# Minibinder variants against a CopG domain protein

The target is a ribbon-helix-helix protein, the CopG domain-containing protein shown here.

Target sequence: MNVSVRLDDRLAERLRLRARAAGESLSERLRRYAEEGARRDEHPLITFRDGPNGRRAGVIGGPDVWEIAMWIDDLGPVDDPTAELAADGTATRPQIDAALAYRRAYPDEIQARIDLHRSETAVADNR

Starting binder sequence: GLSAEERVALALRKIIEAVARGDGEAFTIDAKEGSEEDGEDPGALYIRLTISPDLDEDDEDAEEIEEAYREAFRLFLDSFFSLLKRYFN

Predicted complex (target, then binder):
Amino acid sequence: MNVSVRLDDRLAERLRLRARAAGESLSERLRRYAEEGARRDEHPLITFRDGPNGRRAGVIGGPDVWEIAMWIDDLGPVDDPTAELAADGTATRPQIDAALAYRRAYPDEIQARIDLHRSETAVADNR
Amino acid sequence: GLSAEERVALALRKIIEAVARGDGEAFTIDAKEGSEEDGEDPGALYIRLTISPDLDEDDEDAEEIEEAYREAFRLFLDSFFSLLKRYFN
């Protein structure tokens, strides 16, 4: 089934300008807005930000989700990695909990970001 | 039996879940110029939403479920346009 709705002309003009500036199709940008909106409804402490490697999920008032996930993984086999990371003061426990909940829901996205970072770090350290 | 209201709420939740997953088989959003064939203005931009609910055509409730998806679509659109207005100050 389908529905077609006319977009207000001023809104359409703004959408065209933003999609062109970002090198996206109109459809791609609309899908991204819808996807991000739905994910923010599911995960109220998560927001989305532009960065050098594209659009990414982060905790409101805190680090990116992939950063928190990577730091938790790097702590290794400890009893309460969330408590250890929170004691560091880099992120609060609710922020860490929100980031890990987002990773459980979207693990491939977050792992791809971690893998990209590790790959870039390995290249930079290869001297 | 689910009530009509309960069917709409379930359909809306499934639409939102498909959107959050980026499941292009279940749900698509496209921006296209109007189609004269459909009586639309070819100089205007239209948002077209397509959903393919996984309906068993032999389900005795299939007509009620489809009706619920049409209403859930309208509710989703209202939310989505409100979201768009917030992004484009």
């Amino acid at each position: 089934m389908n529905v077609s709705v006319r977009l207000d002309d001023r809104l359409a003009e703004r959408l065209r300008l933003r999609a062109r500036a970002a090198g996206e199709s109109l459809s791609e940008r609309l899908r991204r807005y819808a996807e991000e909106g739905a994910r923010r409804d599911e995960h109220p402490l998560i927001t989305f930000r532009d960065g050098p490697n594209g659009r990414r999920a982060g905790v409101i008032g805190g680090p990116d989700v992939w950063e928190i996930a990577m730091w938790i993984d790097d702590l290794g086999p400890v009893d309460d990695p969330t408590a250890e990371l929170a004691a560091d003061g880099t992120a609060t426990r609710p922020q860490i909990d929100a980031a890990l909940a987002y990773r459980r829901a979207y693990p491939d996205e977050i792992q791809a970001r971690i893998d990209l970072h590790r790959s870039e770090t390995a290249v930079a350290d290869n001297r | 039996g689910l009530s009509a209201e309960e069917r709409v709420a379930l359909a809306l939740r499934k639409i939102i879940e498909a959107v959050a997953r980026g499941d292009g088989e279940a749900f698509t959003i496209d921006a296209k110029e109007g189609s004269e064939e459909d009586g639309e203005d070819p100089g205007a931009l239209y948002i077209r939403l397509t959903i393919s609910p996984d309906l068993d055509e032999d389900d005795e409730d299939a007509e009620e479920i489809e009706e619920a998806y049409r209403e859930a679509f309208r509710l989703f659109l209202d939310s989505f346009f409100s979201l768009l207005k917030r992004y484009f100050n």

All structures and binding outcomes below are computed predictions, not laboratory measurements.

## Step 1: Tyr87→Ile

Tyr87, in the binder's second helix, rests against target Tyr33 and hydrogen-bonds to target Arg40. Is the binder predicted to attach better after Tyr87→Ile?

Result: Yes, far better, and this variant becomes the incumbent, the best design so far and the basis for further mutations. Ile87 keeps the Tyr33 contact without the hydrogen bond, suggesting that a compact hydrophobic side chain suits this spot.

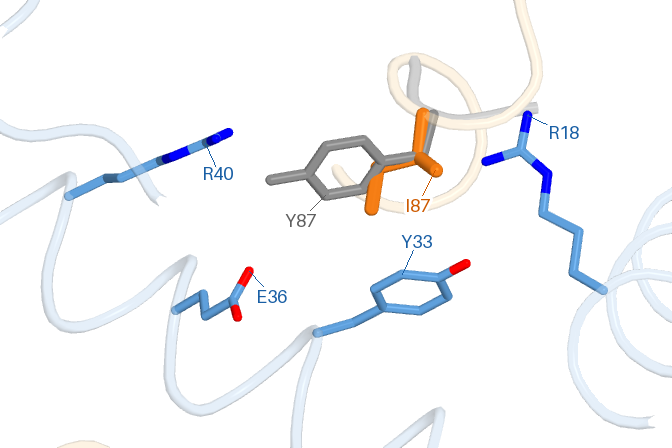
Tyr87→Ile, with the old side chain gray, the new one orange, and target Arg18, Tyr33, Glu36 and Arg40 blue. Throughout, dashed lines are the polar contacts of just the one model drawn; the text counts only contacts that most of the models share.

## Step 2: Leu84→Glu/Ile87→Lys/Phe88→Leu

These residues of the binder's second helix all touch target Tyr33. Leu84 also meets target Leu30, while Phe88 reaches target Leu11, Arg14, Leu15 and Arg18. Does changing them together hurt predicted binding?

Result: Yes, it suffers greatly, and the incumbent stays. Glu84 forms a salt bridge with target Arg40, Lys87 brings a like charge near that arginine, and Leu88 touches only target Arg14 and Arg18. Lost hydrophobic packing is a plausible cause, though the mutations' effects are not separated here.

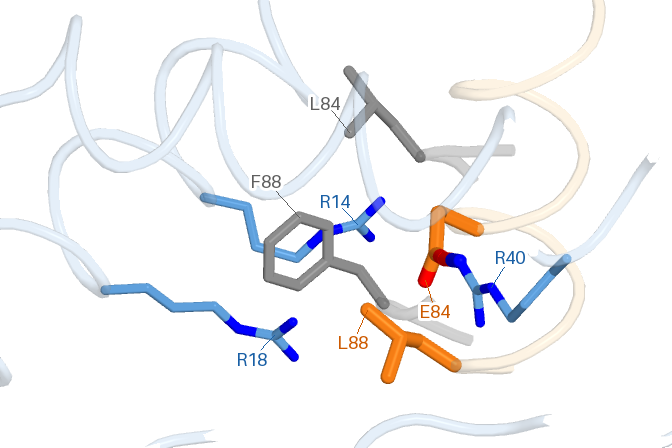
Phe88→Leu and Leu84→Glu near target Arg14, Arg18 and Arg40, with the old binder laid onto the new pose.

## Step 3: Ala20→Met/Arg48→Leu/Leu84→Lys

In the binder's first helix, the Ala20 backbone hydrogen-bonds to target Arg39. Arg48, on its second strand, grazes target Asn2, Val3 and Ser4, and Leu84 lies against target Leu30 and Tyr33. Does this variant retain, exceed or fall short of the incumbent's predicted binding?

Result: It falls far short. Met20 touches target Glu42 and Leu48 touches target Asn2, but Lys84 finds no stable partner. Either the bulk at position 20 or the lost packing at 84 could contribute.

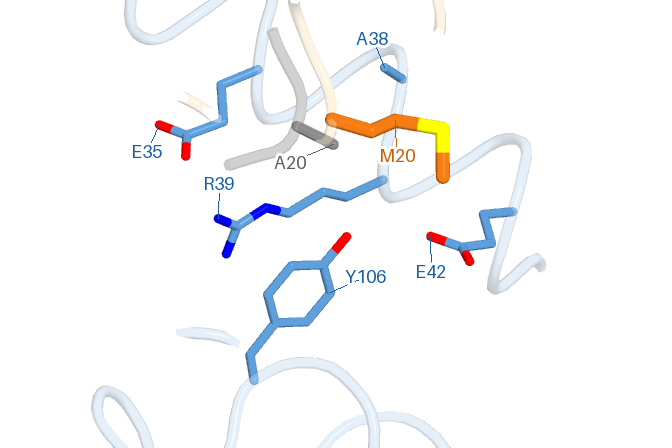
Ala20→Met beside target Glu35, Ala38, Arg39, Glu42 and Tyr106.

## Step 4: Arg21→Glu/Leu45→Gln/Tyr69→Trp

Binder Leu45, on the second strand, pairs its backbone with target Leu7 and contacts target Ala12 and Leu26. In the binder's helices, Arg21 brushes target Arg39 and Tyr69 meets target Met1. Do these mutations make a better predicted binder?

Result: No, a worse one. Gln45 keeps leucine's contacts and adds a hydrogen bond to target Arg16, Glu21 skims target Glu35, and Trp69 stays on Met1. Placing a polar amide among hydrophobic residues may be costly, but the other mutations could also matter.

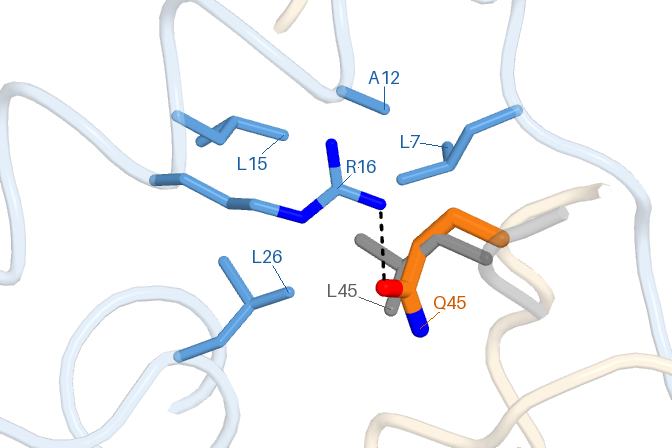
Leu45→Gln among target Leu7, Ala12, Leu15, Arg16 and Leu26.

## Step 5: Ala20→Trp

Binder Ala20 has only a methyl side chain and bonds to target Arg39 through its backbone. Does Ala20→Trp weaken or strengthen modelled binding?

Result: It weakens it sharply. Trp20 keeps the hydrogen bond and lies against target Ala38 and Glu42, so the contacts alone do not explain the loss. Space may be tight here, which would also fit the methionine variant.

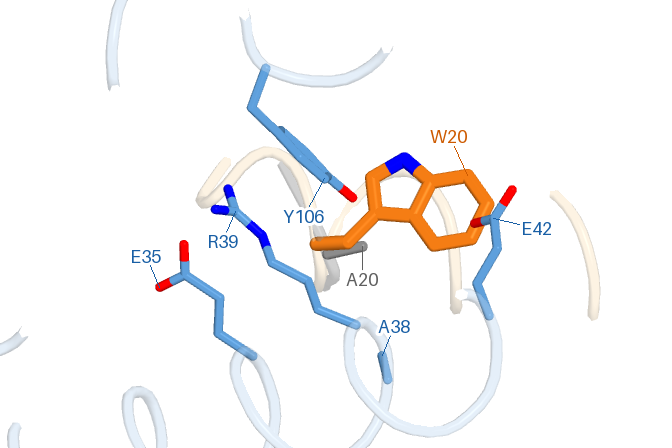
Ala20→Trp beside target Glu35, Ala38, Arg39, Glu42 and Tyr106.

## Step 6: Ile47→Asp

Ile47, on the binder's second strand, pairs backbone to backbone with target Val5 and nestles against target Leu7 and Leu30. Is the binder expected to attach better after Ile47→Asp?

Result: No, far less well. The variant cannot be placed reliably on the target, so its contacts are unknown. Burying a charge between leucines is probably unfavorable.

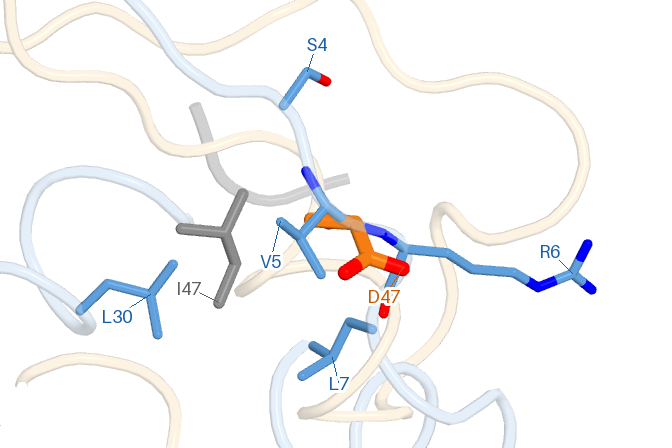
Ile47→Asp laid onto the earlier design's pose, near target Val5, Leu7 and Leu30.

## Step 7: Leu49→Asp/Tyr69→Phe/Leu83→Met

Binder Leu49 continues the strand pairing at target Val3. In the binder's second helix, Tyr69 touches target Met1, and Leu83 only just reaches target Tyr33 and Gly37. Does this combination hurt computed binding?

Result: Yes, badly. Asp49 keeps the backbone bond, Phe69 still meets Met1, and Met83 settles against Tyr33. With those contacts intact, a charge beside hydrophobic Val3 is a reasonable suspect, although it is not tested alone.

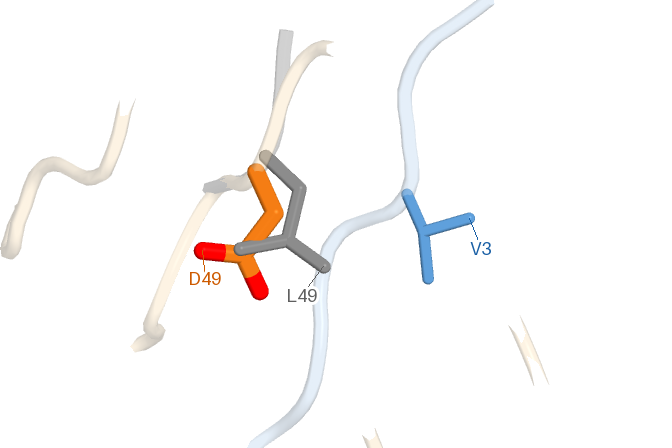
Leu49→Asp next to target Val3.

## Step 8: Ile47→Ser

Binder Ile47 offers its backbone to target Val5 and its side chain to target Leu7 and Leu30. Does Ile47→Ser retain, exceed or fall short of the incumbent's predicted binding?

Result: It falls short. Ser47 preserves the backbone bond and the Leu7 contact but no longer reaches Leu30. Together with the larger loss for aspartate, this suggests that the site needs hydrophobic bulk and tolerates charge especially poorly.

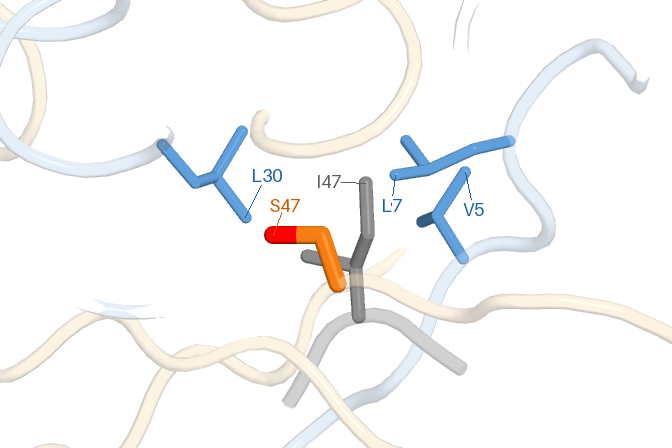
Ile47→Ser with target Val5, Leu7 and Leu30.

## Step 9: Val19→Arg

Val19, in the binder's first helix, sits against target Ala34. Does Val19→Arg make a better binder in the predictions?

Result: No, a much worse one. Arg19 makes only glancing contact with target Ala34 and Glu35, and binder Glu40 loses its hydrogen bond to target Ser4. A long, charged side chain probably cannot reproduce valine's close fit.

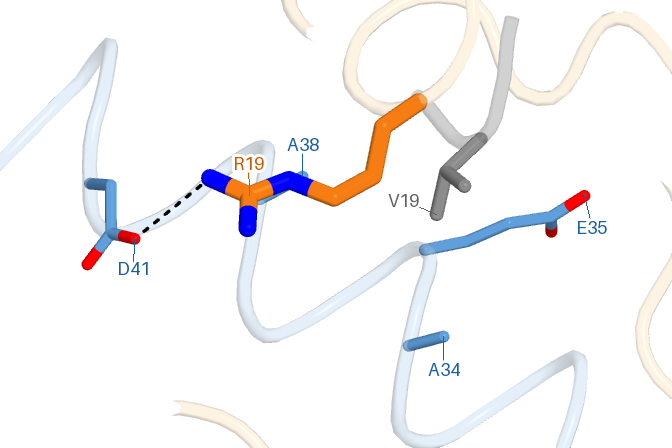
Val19→Arg near target Ala34, Glu35, Ala38 and Asp41.

## Step 10: Ile87→Arg

Binder Ile87 leans on the ring of target Tyr33. Does Ile87→Arg weaken or strengthen predicted binding?

Result: It weakens it. Arg87 still touches Tyr33, but its positive charge lies close to target Arg18, Arg32 and Arg55. Repulsion is the likely cost, one that neutral isoleucine avoids.

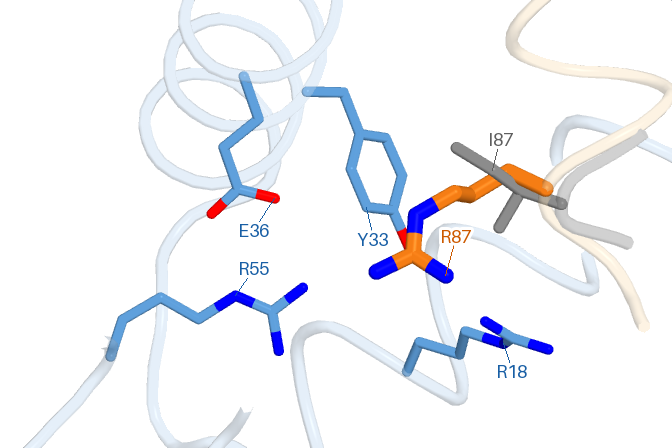
Ile87→Arg with target Arg18, Tyr33, Glu36 and Arg55.

## Step 11: Phe88→Leu

Binder Phe88 contacts target Leu11, Arg14, Leu15, Arg18 and Tyr33, and its backbone hydrogen-bonds to Arg14. Is the binder predicted to attach better with Phe88→Leu alone?

Result: Yes, it attaches better and becomes the incumbent. Leu88 keeps these interactions except the one with Tyr33, while binder Ile16, Val19 and Ala20 gain contact with target Ala38. The smaller side chain may let the binder seat more comfortably. The loss in step 2 therefore probably involves the accompanying charged residues.

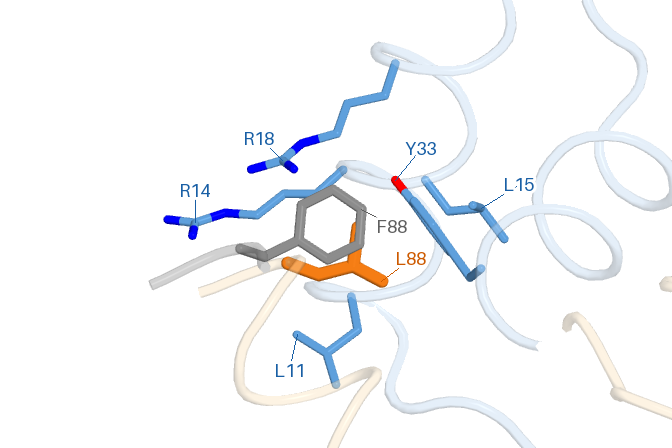
Phe88→Leu among target Leu11, Arg14, Leu15, Arg18 and Tyr33.

## Step 12: Asp41→Gln

Asp41, in a binder loop, forms a salt bridge with target Arg6. Does Asp41→Gln hurt modelled binding?

Result: No, it is essentially neutral, and the incumbent stays. Gln41 rests against Arg6 without the charge pairing. The salt bridge may add little, or the new contact may compensate for it.

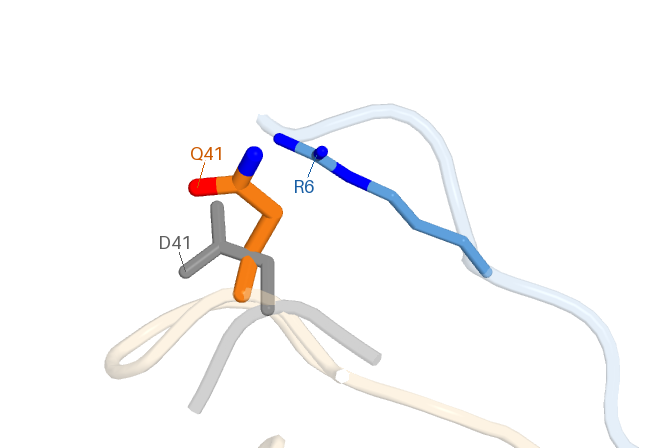
Binder Asp41→Gln beside target Arg6.

## Step 13: Leu77→Val

Leu77, in the binder's second helix, touches target Val3. Does Leu77→Val retain, exceed or fall short of the incumbent's computed binding?

Result: It retains it, and the incumbent is unchanged. Val77 still reaches Val3, so a shorter hydrophobic side chain appears sufficient.

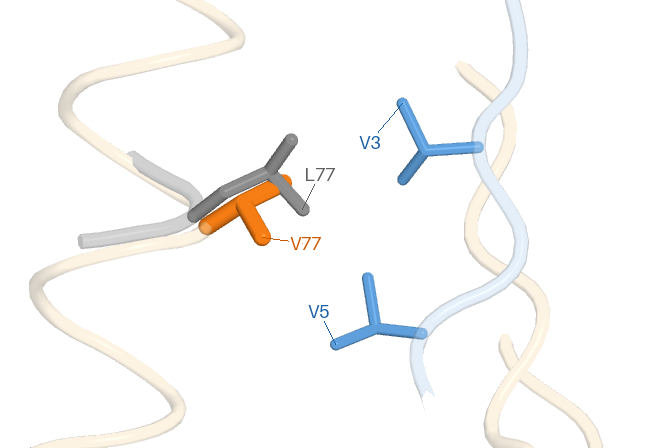
Leu77→Val with target Val3 and Val5.

## Step 14: Ile29→Gln/Glu40→Val/Arg48→Leu

Ile29, on the binder's first strand, lies against target Leu30 and Arg31, with a backbone hydrogen bond to the latter. Binder Glu40, in a loop, hydrogen-bonds to target Ser4, which binder Arg48 also touches. Do these mutations make a better predicted binder?

Result: No, a far worse one. No dependable bound arrangement emerges. Glutamine is polar where isoleucine was hydrophobic, and valine cannot supply glutamate's side-chain hydrogen bond, but the blame cannot be assigned to any one mutation.

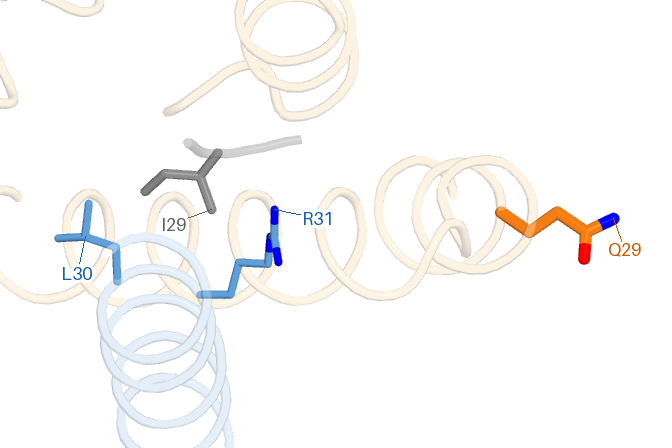
Ile29→Gln laid onto the earlier design's pose, beside target Leu30 and Arg31.

## Step 15: Glu17→Ser/Ile51→Tyr/Leu77→Val

Binder Glu17, in the first helix, grazes target Glu42. Ile51, on the second strand, meets target Met1 through both packing and backbone pairing, and Leu77 touches target Val3. Does this combination weaken or strengthen predicted binding?

Result: It strengthens it, and all three mutations enter the incumbent. Each keeps its earlier contacts, while binder Pro53 now reaches target Met1 and binder Ala20 presses against target Arg39. Because Leu77→Val is neutral alone, Ser17 or Tyr51 probably contributes, perhaps through closer packing around Met1.

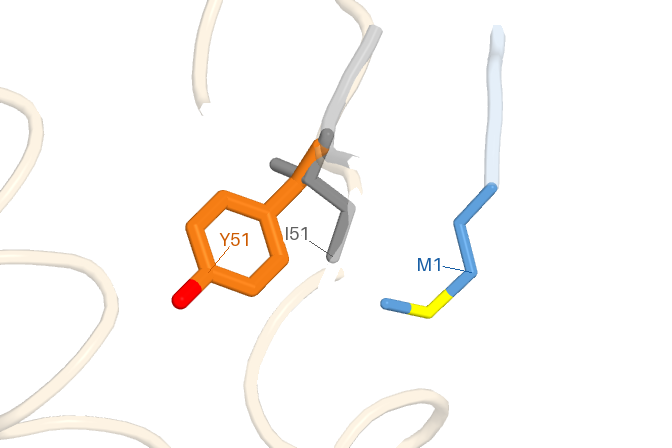
Ile51→Tyr next to target Met1.

## Step 16: Phe81→Tyr

Phe81, in the binder's second helix, contacts target Val5. Is the binder expected to attach better after Phe81→Tyr?

Result: No, about as before, so Phe81 stays. Tyr81 adds contacts with target Leu7 and Leu11 and a hydrogen bond to the backbone of target Asp8, while binder Leu49 loses its packing against target Val3. The gains may be offset by that loss or by the cost of removing water from the hydroxyl.

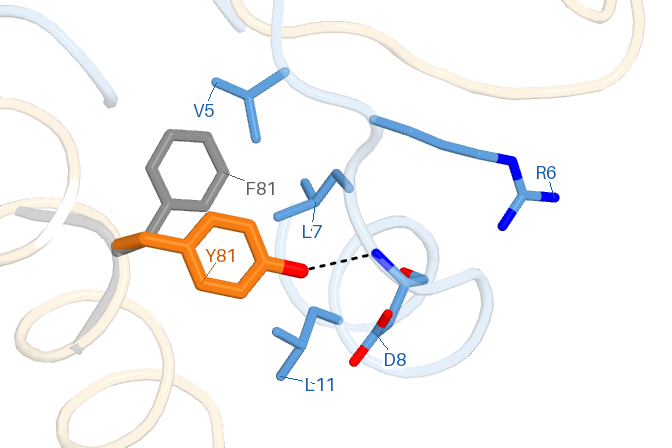
Phe81→Tyr with target Val5, Arg6, Leu7, Asp8 and Leu11.

## Step 17: Val77→Leu

Binder Val77 rests against target Val3. Does restoring leucine hurt predicted binding?

Result: No, it is essentially neutral, and the incumbent keeps valine. Leu77 makes the same contact, again suggesting that either side chain serves.

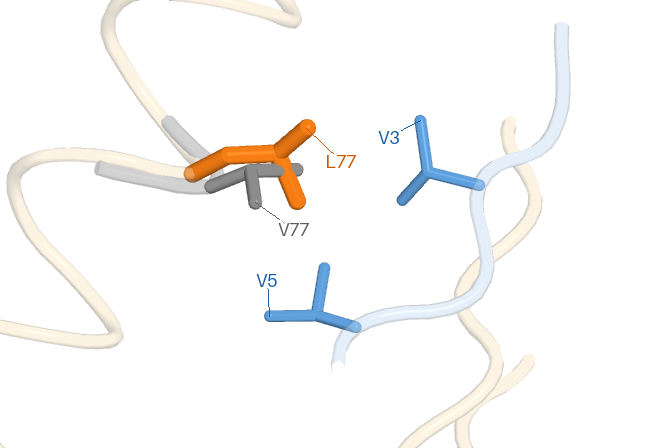
Val77→Leu with target Val3 and Val5.

## The overall best design

The design from step 15 ranks highest, carrying Glu17→Ser/Ile51→Tyr/Leu77→Val/Tyr87→Ile/Phe88→Leu. It is predicted to bind far better than the start, and its interface is modelled with confidence.

Final sequence: GLSAEERVALALRKIISAVARGDGEAFTIDAKEGSEEDGEDPGALYIRLTYSPDLDEDDEDAEEIEEAYREAFRLFVDSFFSLLKRILN

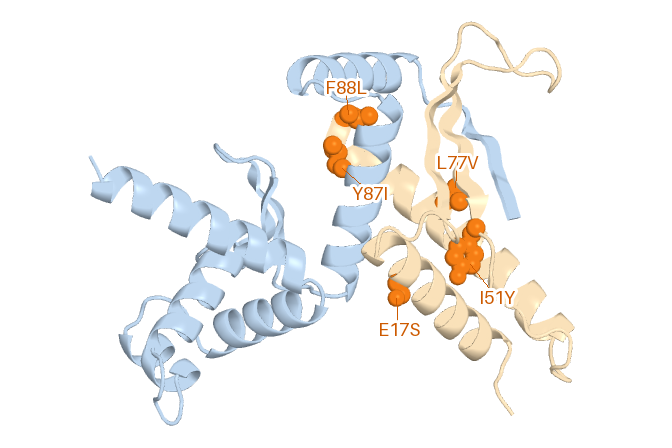
The final complex, with the target pale blue, the binder pale orange and side chains that differ from the start as orange spheres.

## What this target wants from a binder

The predictions favor a binder strand whose positions 45, 47, 49 and 51 pair with the backbone of target Leu7, Val5, Val3 and Met1 and carry hydrophobic or aromatic side chains. The evidence is clearest for Ile47, since the others change only in combinations.

Against the target's helices, they favor compact nonpolar residues at binder positions 19 and 20, isoleucine at 87 and leucine at 88. Binder Ile29, Phe80 and Leu84 complete the hydrophobic cover of target Leu30. There is more freedom at binder positions 41 (aspartate or glutamine), 77 (leucine or valine) and 81 (phenylalanine or tyrosine).

The predictions disfavor polar or charged residues at 47, bulk at 20, and arginine at 19 or 87, with less direct evidence against charge at 49 and 84. Throughout, a side chain's size and chemistry seem a better guide than the extra contacts it makes.